Mutations in an antibody Fv against a RelE/ParE family toxin

The starting design is an antibody Fv modelled against a type II toxin-antitoxin system RelE/ParE family toxin from Bacteroidota, where it sits along a lysine-rich helix. All structures and binding effects described here are computed, with none measured. Numbering is sequential along each chain, and binder residues carry a VH or VL label.

Target: MKPKFEVVFLKQAIDFMASLDSKTKKKVYYNIDKAKLENDPKLFKKLSGEIWEFRTKYNGLQYRLLAFWDKTDKSETLVLSTHGIVKKTDKIPKADIEKATKIRAEYFDQKD

Starting design: VH: QITLKESGPTLVKPTQTLTLTCTFSGFSLSEVGVEVSWIRQPPGKALEWLASIYGLFVKFYNPSLKSRLTVTKDTSKNQVVLTMTNMDPVDTATYYCARVEDNYFAYWGQGTLVTVSS VL: DIQMTQSPSSLSTSVGDRVTITCRASQDIRNNLAWYQQKPGKAPKLLIYDATNLQSGVASRFSGSGSGTDFTFTISSLQPEDVATYFCQQGYDIPFTFGQGTKLEIK

Predicted structure:
């Protein structure tokens, strides 16, 4: 099977992944790989505006990586992860959506 | 039955690039969650983990060797390839590939001795 | 990196004896520890995973215990075929690291 997109982790997403123990990290990567192959809103879902999230539930905690699309390159569709959150509840704080939105704006500004 | 086998050169000169291939049977590299690692053992010394390829796209490298290592996979051939640049006599070791389960090396290839010498 | 320190470095004992090998991690690794057996010229063989779980097909005389930083590997009654080098390995974080090994011989 061919993936539908590639994933790039921006600095804060890299730092988030580095903070996870190896088994949790692999579970997060497992679910991202599945999201690249399958349309499953349990794994990858739109939150608000241009912000999306990768979702992992593991050992009673929820691991959310906020992300956005870059479809501007004809040869490659990218999903860029901005940062990660660990939660016990389903709801994403508004401040994290605003943070991801700002990171997205900075990304496209530098790309130009 | 899960099997792994390493192949590649047994003698490499200093500064050359080593390329090793791990060929599998009994499982598919196309599956999500499948992980293969490269590990080496210098003669008489401890094992050293080099790199892993996890799932479809994720790679992990030993930070001390990261600049010299590349791991790739070819799902159509059931192969994982390790490339290690700028070989030195201290890199002389038996090189293993292994299938990983829960961060432990559950199935090993037989290993291939690589000697780095002028 | 997480350092794994193994003790003793070598051990010579008799068939039927109880063998104990220890492994200490430089930081808390919870239960993320494995034990391997390696015979000369052969690849390592996984014996114990997650500190205490016996791998399928491995003899019941092998066992493991411990958590956190201090781990113990035991052979309850040494057999001639158990002559080998034994290694611990932490699976907690990359780089995954191994003990230097304990060479087990029969008197």
């Amino acid at each position: 099977m061919k993936p539908k997109f590639e994933v790039v982790f921006l600095k804060q997403a890299i730092d988030f992944m580095a903070s996870l123990d190896s088994k949790t990290k692999k579970k997060v990567y497992y679910n991202i790989d599945k999201a690249k192959l399958e349309n499953d809103p349990k794994l990858f879902k739109k939150l608000s505006g241009e912000i999306w999230e990768f979702r992992t539930k593991y050992n009673g905690l929820q691991y959310r990586l906020l992300a956005f699309w870059d479809k501007t390159d004809k040869s490659e569709t990218l999903v860029l992860s901005t940062h990660g959150i660990v939660k016990k509840t389903d709801k994403i704080p508004k401040a994290d959506i605003e943070k991801a939105t700002k990171i997205r704006a900075e990304y496209f500004d530098q790309k130009d | 039955q899960i099997t792994l086998k390493e192949s590649g050169p047994t003698l490499v000169k200093p500064t050359q690039t080593l390329t090793l291939t791990c060929t599998f049977s009994g499982f598919s590299l196309s599956e999500v969650g499948v992980e293969v690692s490269w590990i080496r053992q210098p003669p008489g010394k401890a094992l050293e983990w080099l790199a892993s390829i996890y799932g479809l796209f994720v790679k992990f490298y030993n930070p001390s060797l990261k600049s010299r290592l590349t791991v790739t996979k070819d799902t159509s051939k059931n192969q994982v390839v390790l490339t290690m640049t700028n070989m030195d006599p201290v890199d002389t070791a038996t090189y293993y590939c292994a299938r990983v389960e829960d961060n432990y090396f559950a199935y090993w290839g037989q290993g291939t001795l690589v000697t780095v010498s002028s | 990196d997480i350092q794994m320190t193994q003790s003793p470095s070598s051990l010579s004992t008799s068939v039927g004896d109880r063998v104990t090998i220890t492994c200490r991690a430089s930081q808390d690794i919870r239960n993320n520890l494995a034990w391997y057996q390696q015979k000369p010229g052969k690849a390592p063989k996984l014996l114990i995973y997650d500190a205490t779980n016996l791998q399928s097909g491995v003899a019941s005389r092998f066992s493991g215990s411990g958590s956190g930083t201090d781990f113990t590997f035991t052979i309850s009654s040494l057999q001639p075929e158990d002559v080998a080098t034994y290694f611990c390995q932490q699976g907690y974080d990359i780089p995954f690291t191994f003990g230097q090994g304990t060479k087990l011989e029969i008197k």

At one end of the helix, VL Arg30 pairs with target Asp21, VL Tyr92 makes a backbone hydrogen bond with Ser22, and VL Asn32 and VL Asp50 engage Lys23. In the middle, VH Glu35 and VH Asn103 meet target Lys26, while VH Tyr54, VH Val58 and VH Phe60 gather around Tyr29. VH Val32, VH Leu56 and VH Phe57 cover the far end, around target Asp33. Each variant is built on the best design so far, called the template, and compared with it.

VH Asn103Trp gives a large predicted loss of binding. The asparagine hydrogen-bonds to target Ser22 and Lys26, and the variant has no reliable pose. A bulky indole probably does not fit this space.

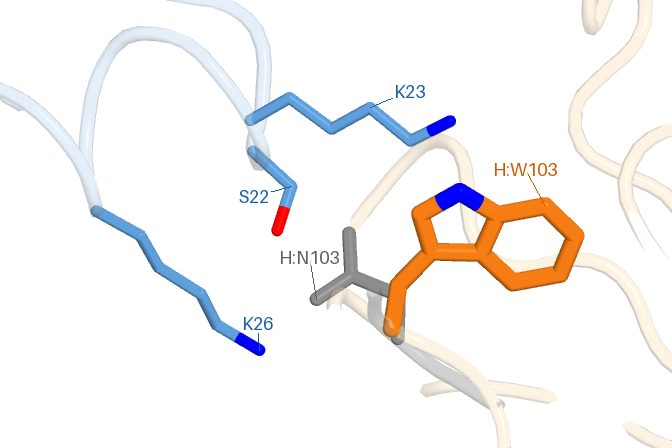
VH Asn103Trp overlaid on the template pose near target Ser22, Lys23 and Lys26, with the old side chain gray, the new one orange and target residues blue. Throughout, dashed lines are the polar contacts of just the one model drawn; the text goes by what most predictions agree on, which may be fewer bonds.

VH Leu56His is predicted to bind far more weakly. Leucine rests against target Asp33 and Leu37, and its backbone hydrogen-bonds to Asp33. The variant cannot be placed with confidence, but a polar ring is plausibly a poorer partner for Leu37.

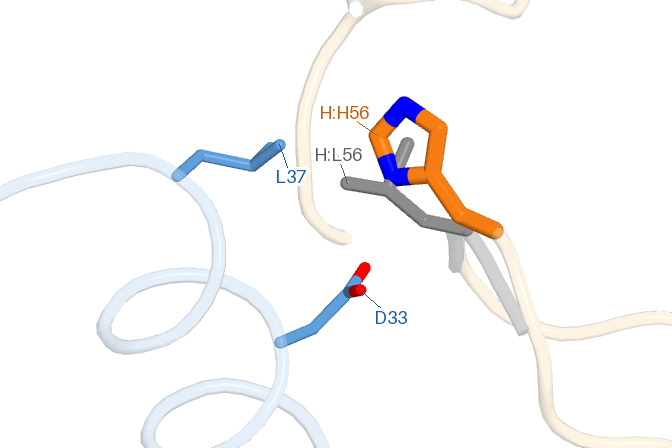
VH Leu56His with target Asp33 and Leu37.

VH Gly33Asp + VH Phe57Ser is expected to be a much weaker binder. The glycine only grazes target Tyr30, while the phenylalanine lies against Asp33 and Lys36. Crowding at the first site or lost packing at the second could be responsible, and there is no dependable structure to consult.

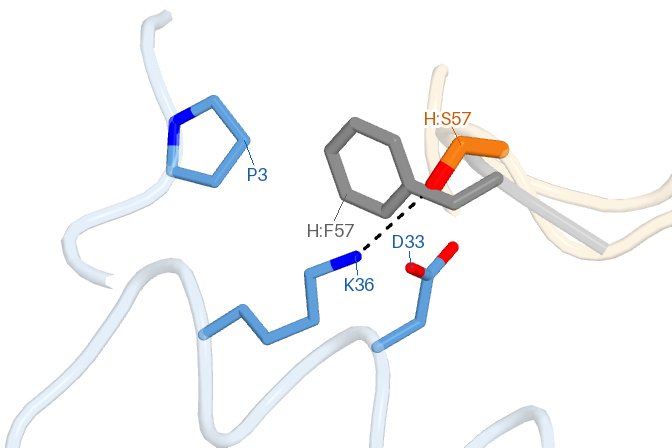
VH Phe57Ser with target Pro3, Asp33 and Lys36.

VH Tyr54Leu is predicted to impair binding severely. Tyrosine contacts target Lys26, Tyr29 and Tyr30 and hydrogen-bonds to the Lys26 backbone. The variant's pose is uncertain, though leucine has neither the broad ring nor the hydroxyl that seem to suit this spot.

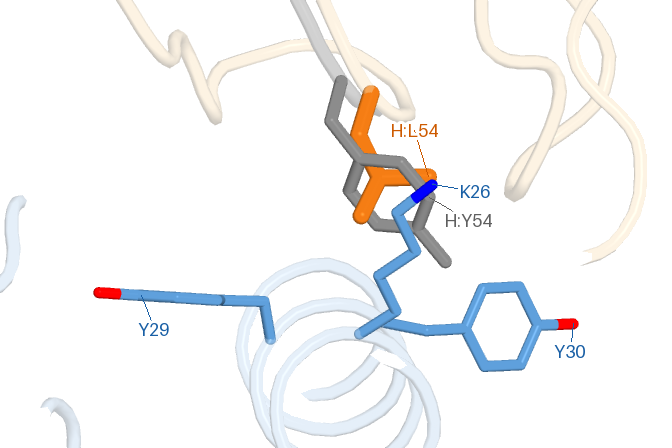
VH Tyr54Leu with target Lys26, Tyr29 and Tyr30.

With VH Val32Tyr, the predicted loss is large. Valine nestles among target Tyr30, Asp33 and Lys34. No trustworthy pose emerges for tyrosine, whose long, rigid side chain may be too much for the site.

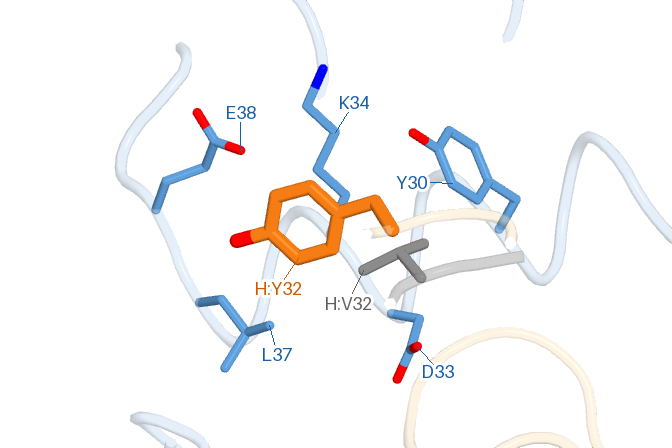
VH Val32Tyr with target Tyr30, Asp33, Lys34 and Leu37.

VH Glu35Tyr + VH Phe60Leu is predicted to bind much more weakly. In the template, the glutamate forms a salt bridge with target Lys26, and the phenylalanine leans on Lys26 and Tyr29. The new contacts are unresolved, and losing either the charge or the ring could be costly.

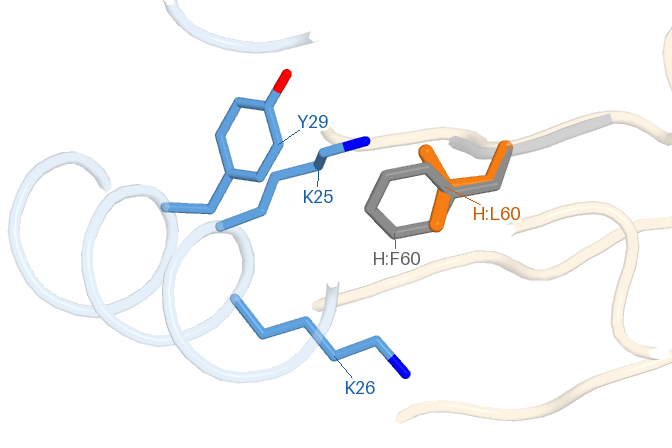
VH Phe60Leu overlaid on the template pose, with target Lys25, Lys26 and Tyr29.

VH Glu35Gln alone brings a large predicted loss. Glutamine keeps roughly the same shape but cannot form the salt bridge to target Lys26. Although the variant has no reliable pose, so conservative a change suggests that the charge itself matters.

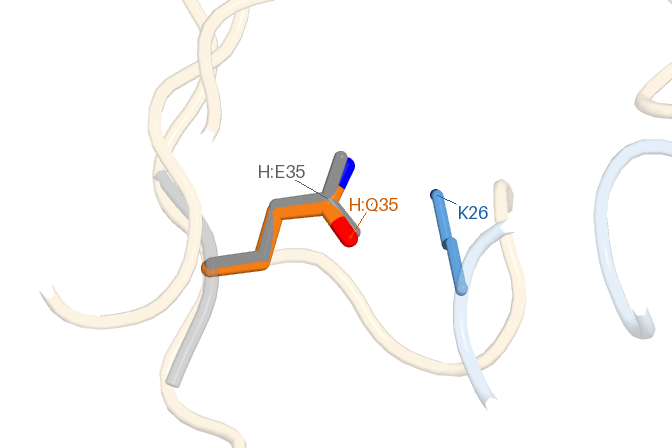
VH Glu35Gln overlaid on the template pose, with target Lys26.

VH Gly55Ser + VH Phe57Arg is predicted to impair binding greatly. The glycine lies at the edge of target Asp33, and the phenylalanine contacts Asp33 and Lys36. With no settled pose, the cause is conjecture: serine may strain the loop, or arginine may be repelled by Lys36.

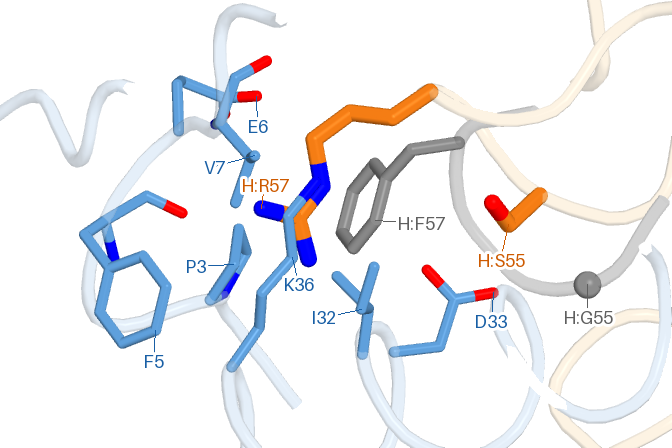
VH Gly55Ser + VH Phe57Arg overlaid on the template pose, with target residues including Glu6, Asp33 and Lys36.

VH Val32Leu is predicted to bind more tightly and becomes the template. Leucine touches the same target residues as valine, Tyr30, Asp33 and Lys34. Nearby, VH Leu56 gains contact with target Met1, and VH Phe57 with Leu37. A somewhat longer aliphatic side chain probably fills the site better without the bulk of tyrosine.

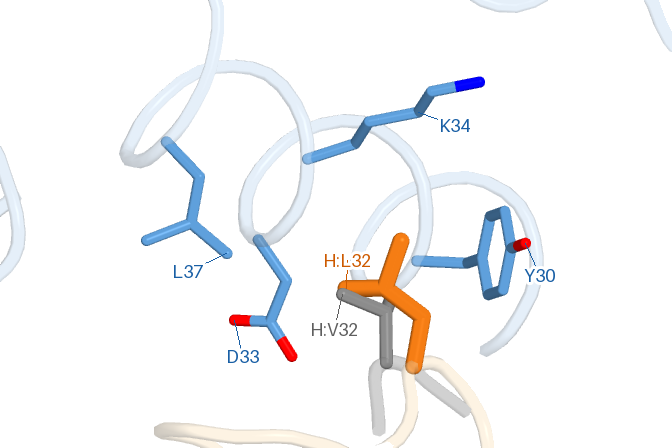
VH Val32Leu with target Tyr30, Asp33, Lys34 and Leu37.

VH Asn103Asp + VL Ile94Tyr gives a predicted gain, and both mutations are carried forward. Aspartate keeps the hydrogen bond to target Ser22 and forms salt bridges with Lys23 and Lys26. Where isoleucine only brushes target Lys25, tyrosine rests on Ser22 and hydrogen-bonds to Lys26. Either mutation could supply the benefit, which comes despite VH Tyr54 losing contact with Tyr30 and VL Asn32 losing its hydrogen bond to Lys23.

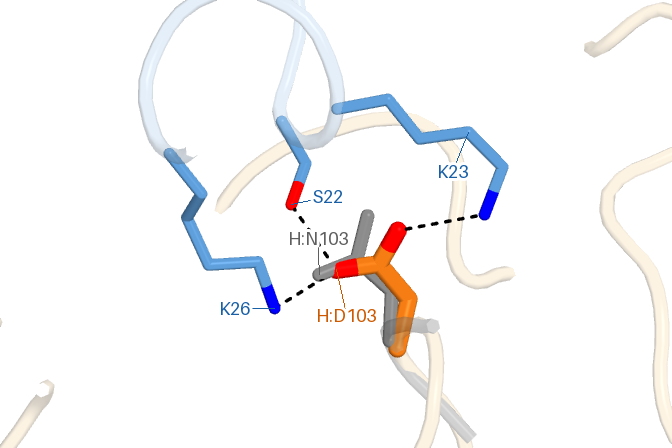
VH Asn103Asp with target Ser22, Lys23 and Lys26.

VH Phe60Gln + VL Gly91Gln is expected to be a far weaker binder. The phenylalanine spans target Lys25, Lys26 and Tyr29, whereas glutamine hardly reaches Lys25 and Tyr29. VL Gln91 turns a marginal contact with target Ser22 into a backbone hydrogen bond, and VL Asn32 regains its bond to Lys23. However, VH Asp103 loses its Ser22 hydrogen bond and Lys23 salt bridge, and VL Tyr94 leaves Ser22. Lost aromatic packing and the disturbance around Ser22 may both contribute.

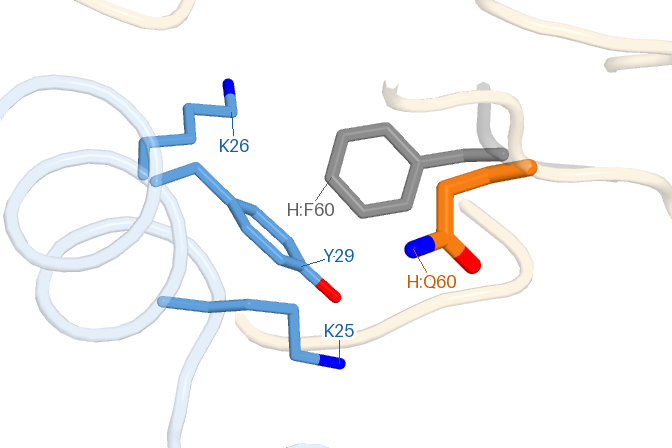
VH Phe60Gln with target Lys25, Lys26 and Tyr29.

VH Phe57Trp + VL Phe96Tyr leaves predicted binding about the same, so the template stays. VH Phe57 contacts target Pro3, Asp33 and Lys36, while tryptophan reaches Val7, Phe9, Tyr29 and Lys36 and hydrogen-bonds to Asp33. VL Tyr96 replaces packing against target Ser22 with hydrogen bonds to Ser22 and Lys26, and VH Phe60 loses contact with Lys26. The interface looks richer, so the contacts do not explain the flat result.

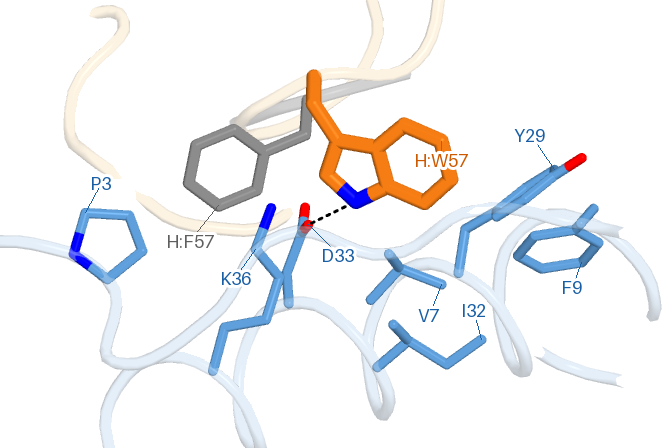
VH Phe57Trp with target residues including Val7, Phe9, Tyr29, Asp33 and Lys36.

For VH Tyr54Gln + VL Tyr94Glu, a large loss is predicted. Glutamine keeps the hydrogen bond to the target Lys26 backbone but gives up Tyr29. Glutamate trades the tyrosine's contacts for a hydrogen bond to target Ser22 and a salt bridge with Lys25. Some packing is gained elsewhere, but VH Leu56 loses its Asp33 hydrogen bond and Leu37 contact, and VH Phe60 leaves Lys25. Together with VH Tyr54Leu, this suggests that the ring matters, although the VL mutation may share the blame.

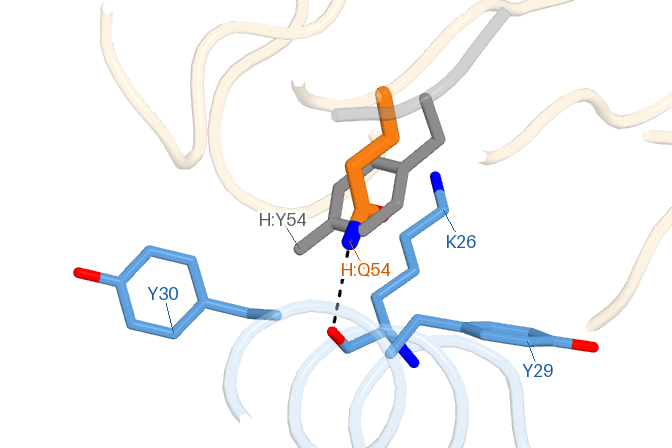
VH Tyr54Gln with target Lys26, Tyr29 and Tyr30.

VH Phe57Asp + VH Asp103Val is predicted to improve binding and becomes the template. VH Asp57 exchanges the ring's packing for a salt bridge with target Lys36, though it sits near the like charges of Glu6 and Asp33. VH Val103 gives up the Ser22 hydrogen bond and the lysine salt bridges to lie against target Lys23. New packing joins VH Leu32 to Leu37, VH Leu56 to Lys36 and VH Asp102 to Lys23, while Lys26 loses its VH Phe60 contact and VL Tyr94 hydrogen bond. A closer fit may outweigh these losses, but the contacts explain the gain only partly, and neither mutation can be credited alone.

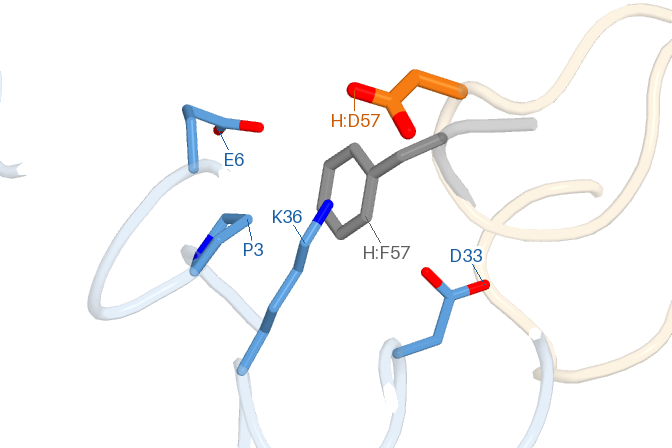
VH Phe57Asp with target Pro3, Glu6, Asp33 and Lys36.

VH Gly55Lys + VL Phe96Tyr is predicted to bind far more weakly. Like glycine, the lysine scarcely meets the target, while the tyrosine keeps contact with target Ser22 and adds a hydrogen bond to Lys26. The hydrogen bonds from VH Leu56 to Asp33 and VL Asn32 to Lys23 disappear, and VH Leu32 leaves Leu37. Since VL Phe96Tyr also appears in a neutral pair, suspicion falls on the lysine distorting its loop, though this is not isolated.

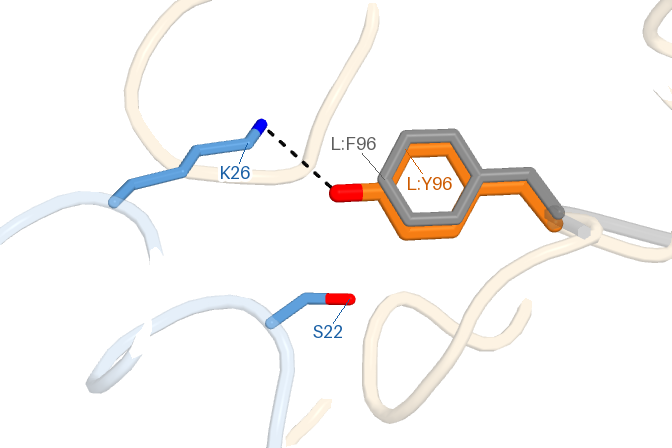
VL Phe96Tyr with target Ser22 and Lys26.

The best design overall differs from the start by VH Val32Leu + VH Phe57Asp + VH Asn103Val + VL Ile94Tyr. It is expected to be a much stronger binder than the start, and its interface is modelled with confidence.

Final design: VH: QITLKESGPTLVKPTQTLTLTCTFSGFSLSELGVEVSWIRQPPGKALEWLASIYGLDVKFYNPSLKSRLTVTKDTSKNQVVLTMTNMDPVDTATYYCARVEDVYFAYWGQGTLVTVSS VL: DIQMTQSPSSLSTSVGDRVTITCRASQDIRNNLAWYQQKPGKAPKLLIYDATNLQSGVASRFSGSGSGTDFTFTISSLQPEDVATYFCQQGYDYPFTFGQGTKLEIK

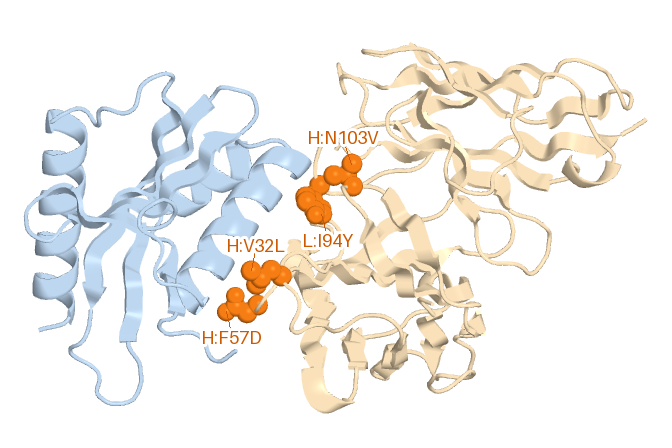
The whole final complex, with the target pale blue, the binder pale orange and side chains that differ from the start as orange spheres.

Against this target, the predictions favor acidic side chains facing the helix's lysines and well-sized hydrophobic ones along its surface. VH Glu35 at target Lys26 has the clearest support among the charges, and the final model also pairs VH Asp102 and VL Asp50 with Lys23, and VH Asp57 with Lys36. Around target Tyr29, the aromatic VH Tyr54 is favored, as is VH Phe60, on evidence from paired mutations only. Leucines at VH 32 and VH 56 suit the patch around target Leu37. At the other end, the VL Gly91 and VL Tyr92 backbones hold target Ser22, with VL Tyr94 alongside, and VH 103 appears to need a compact side chain, with charge optional. The predictions disfavor large aromatics at VH 32 and VH 103, histidine at VH 56, a neutral residue at VH 35 and removal of the central rings. More tentatively, they favor keeping the glycines at VH 33, VH 55 and VL 91.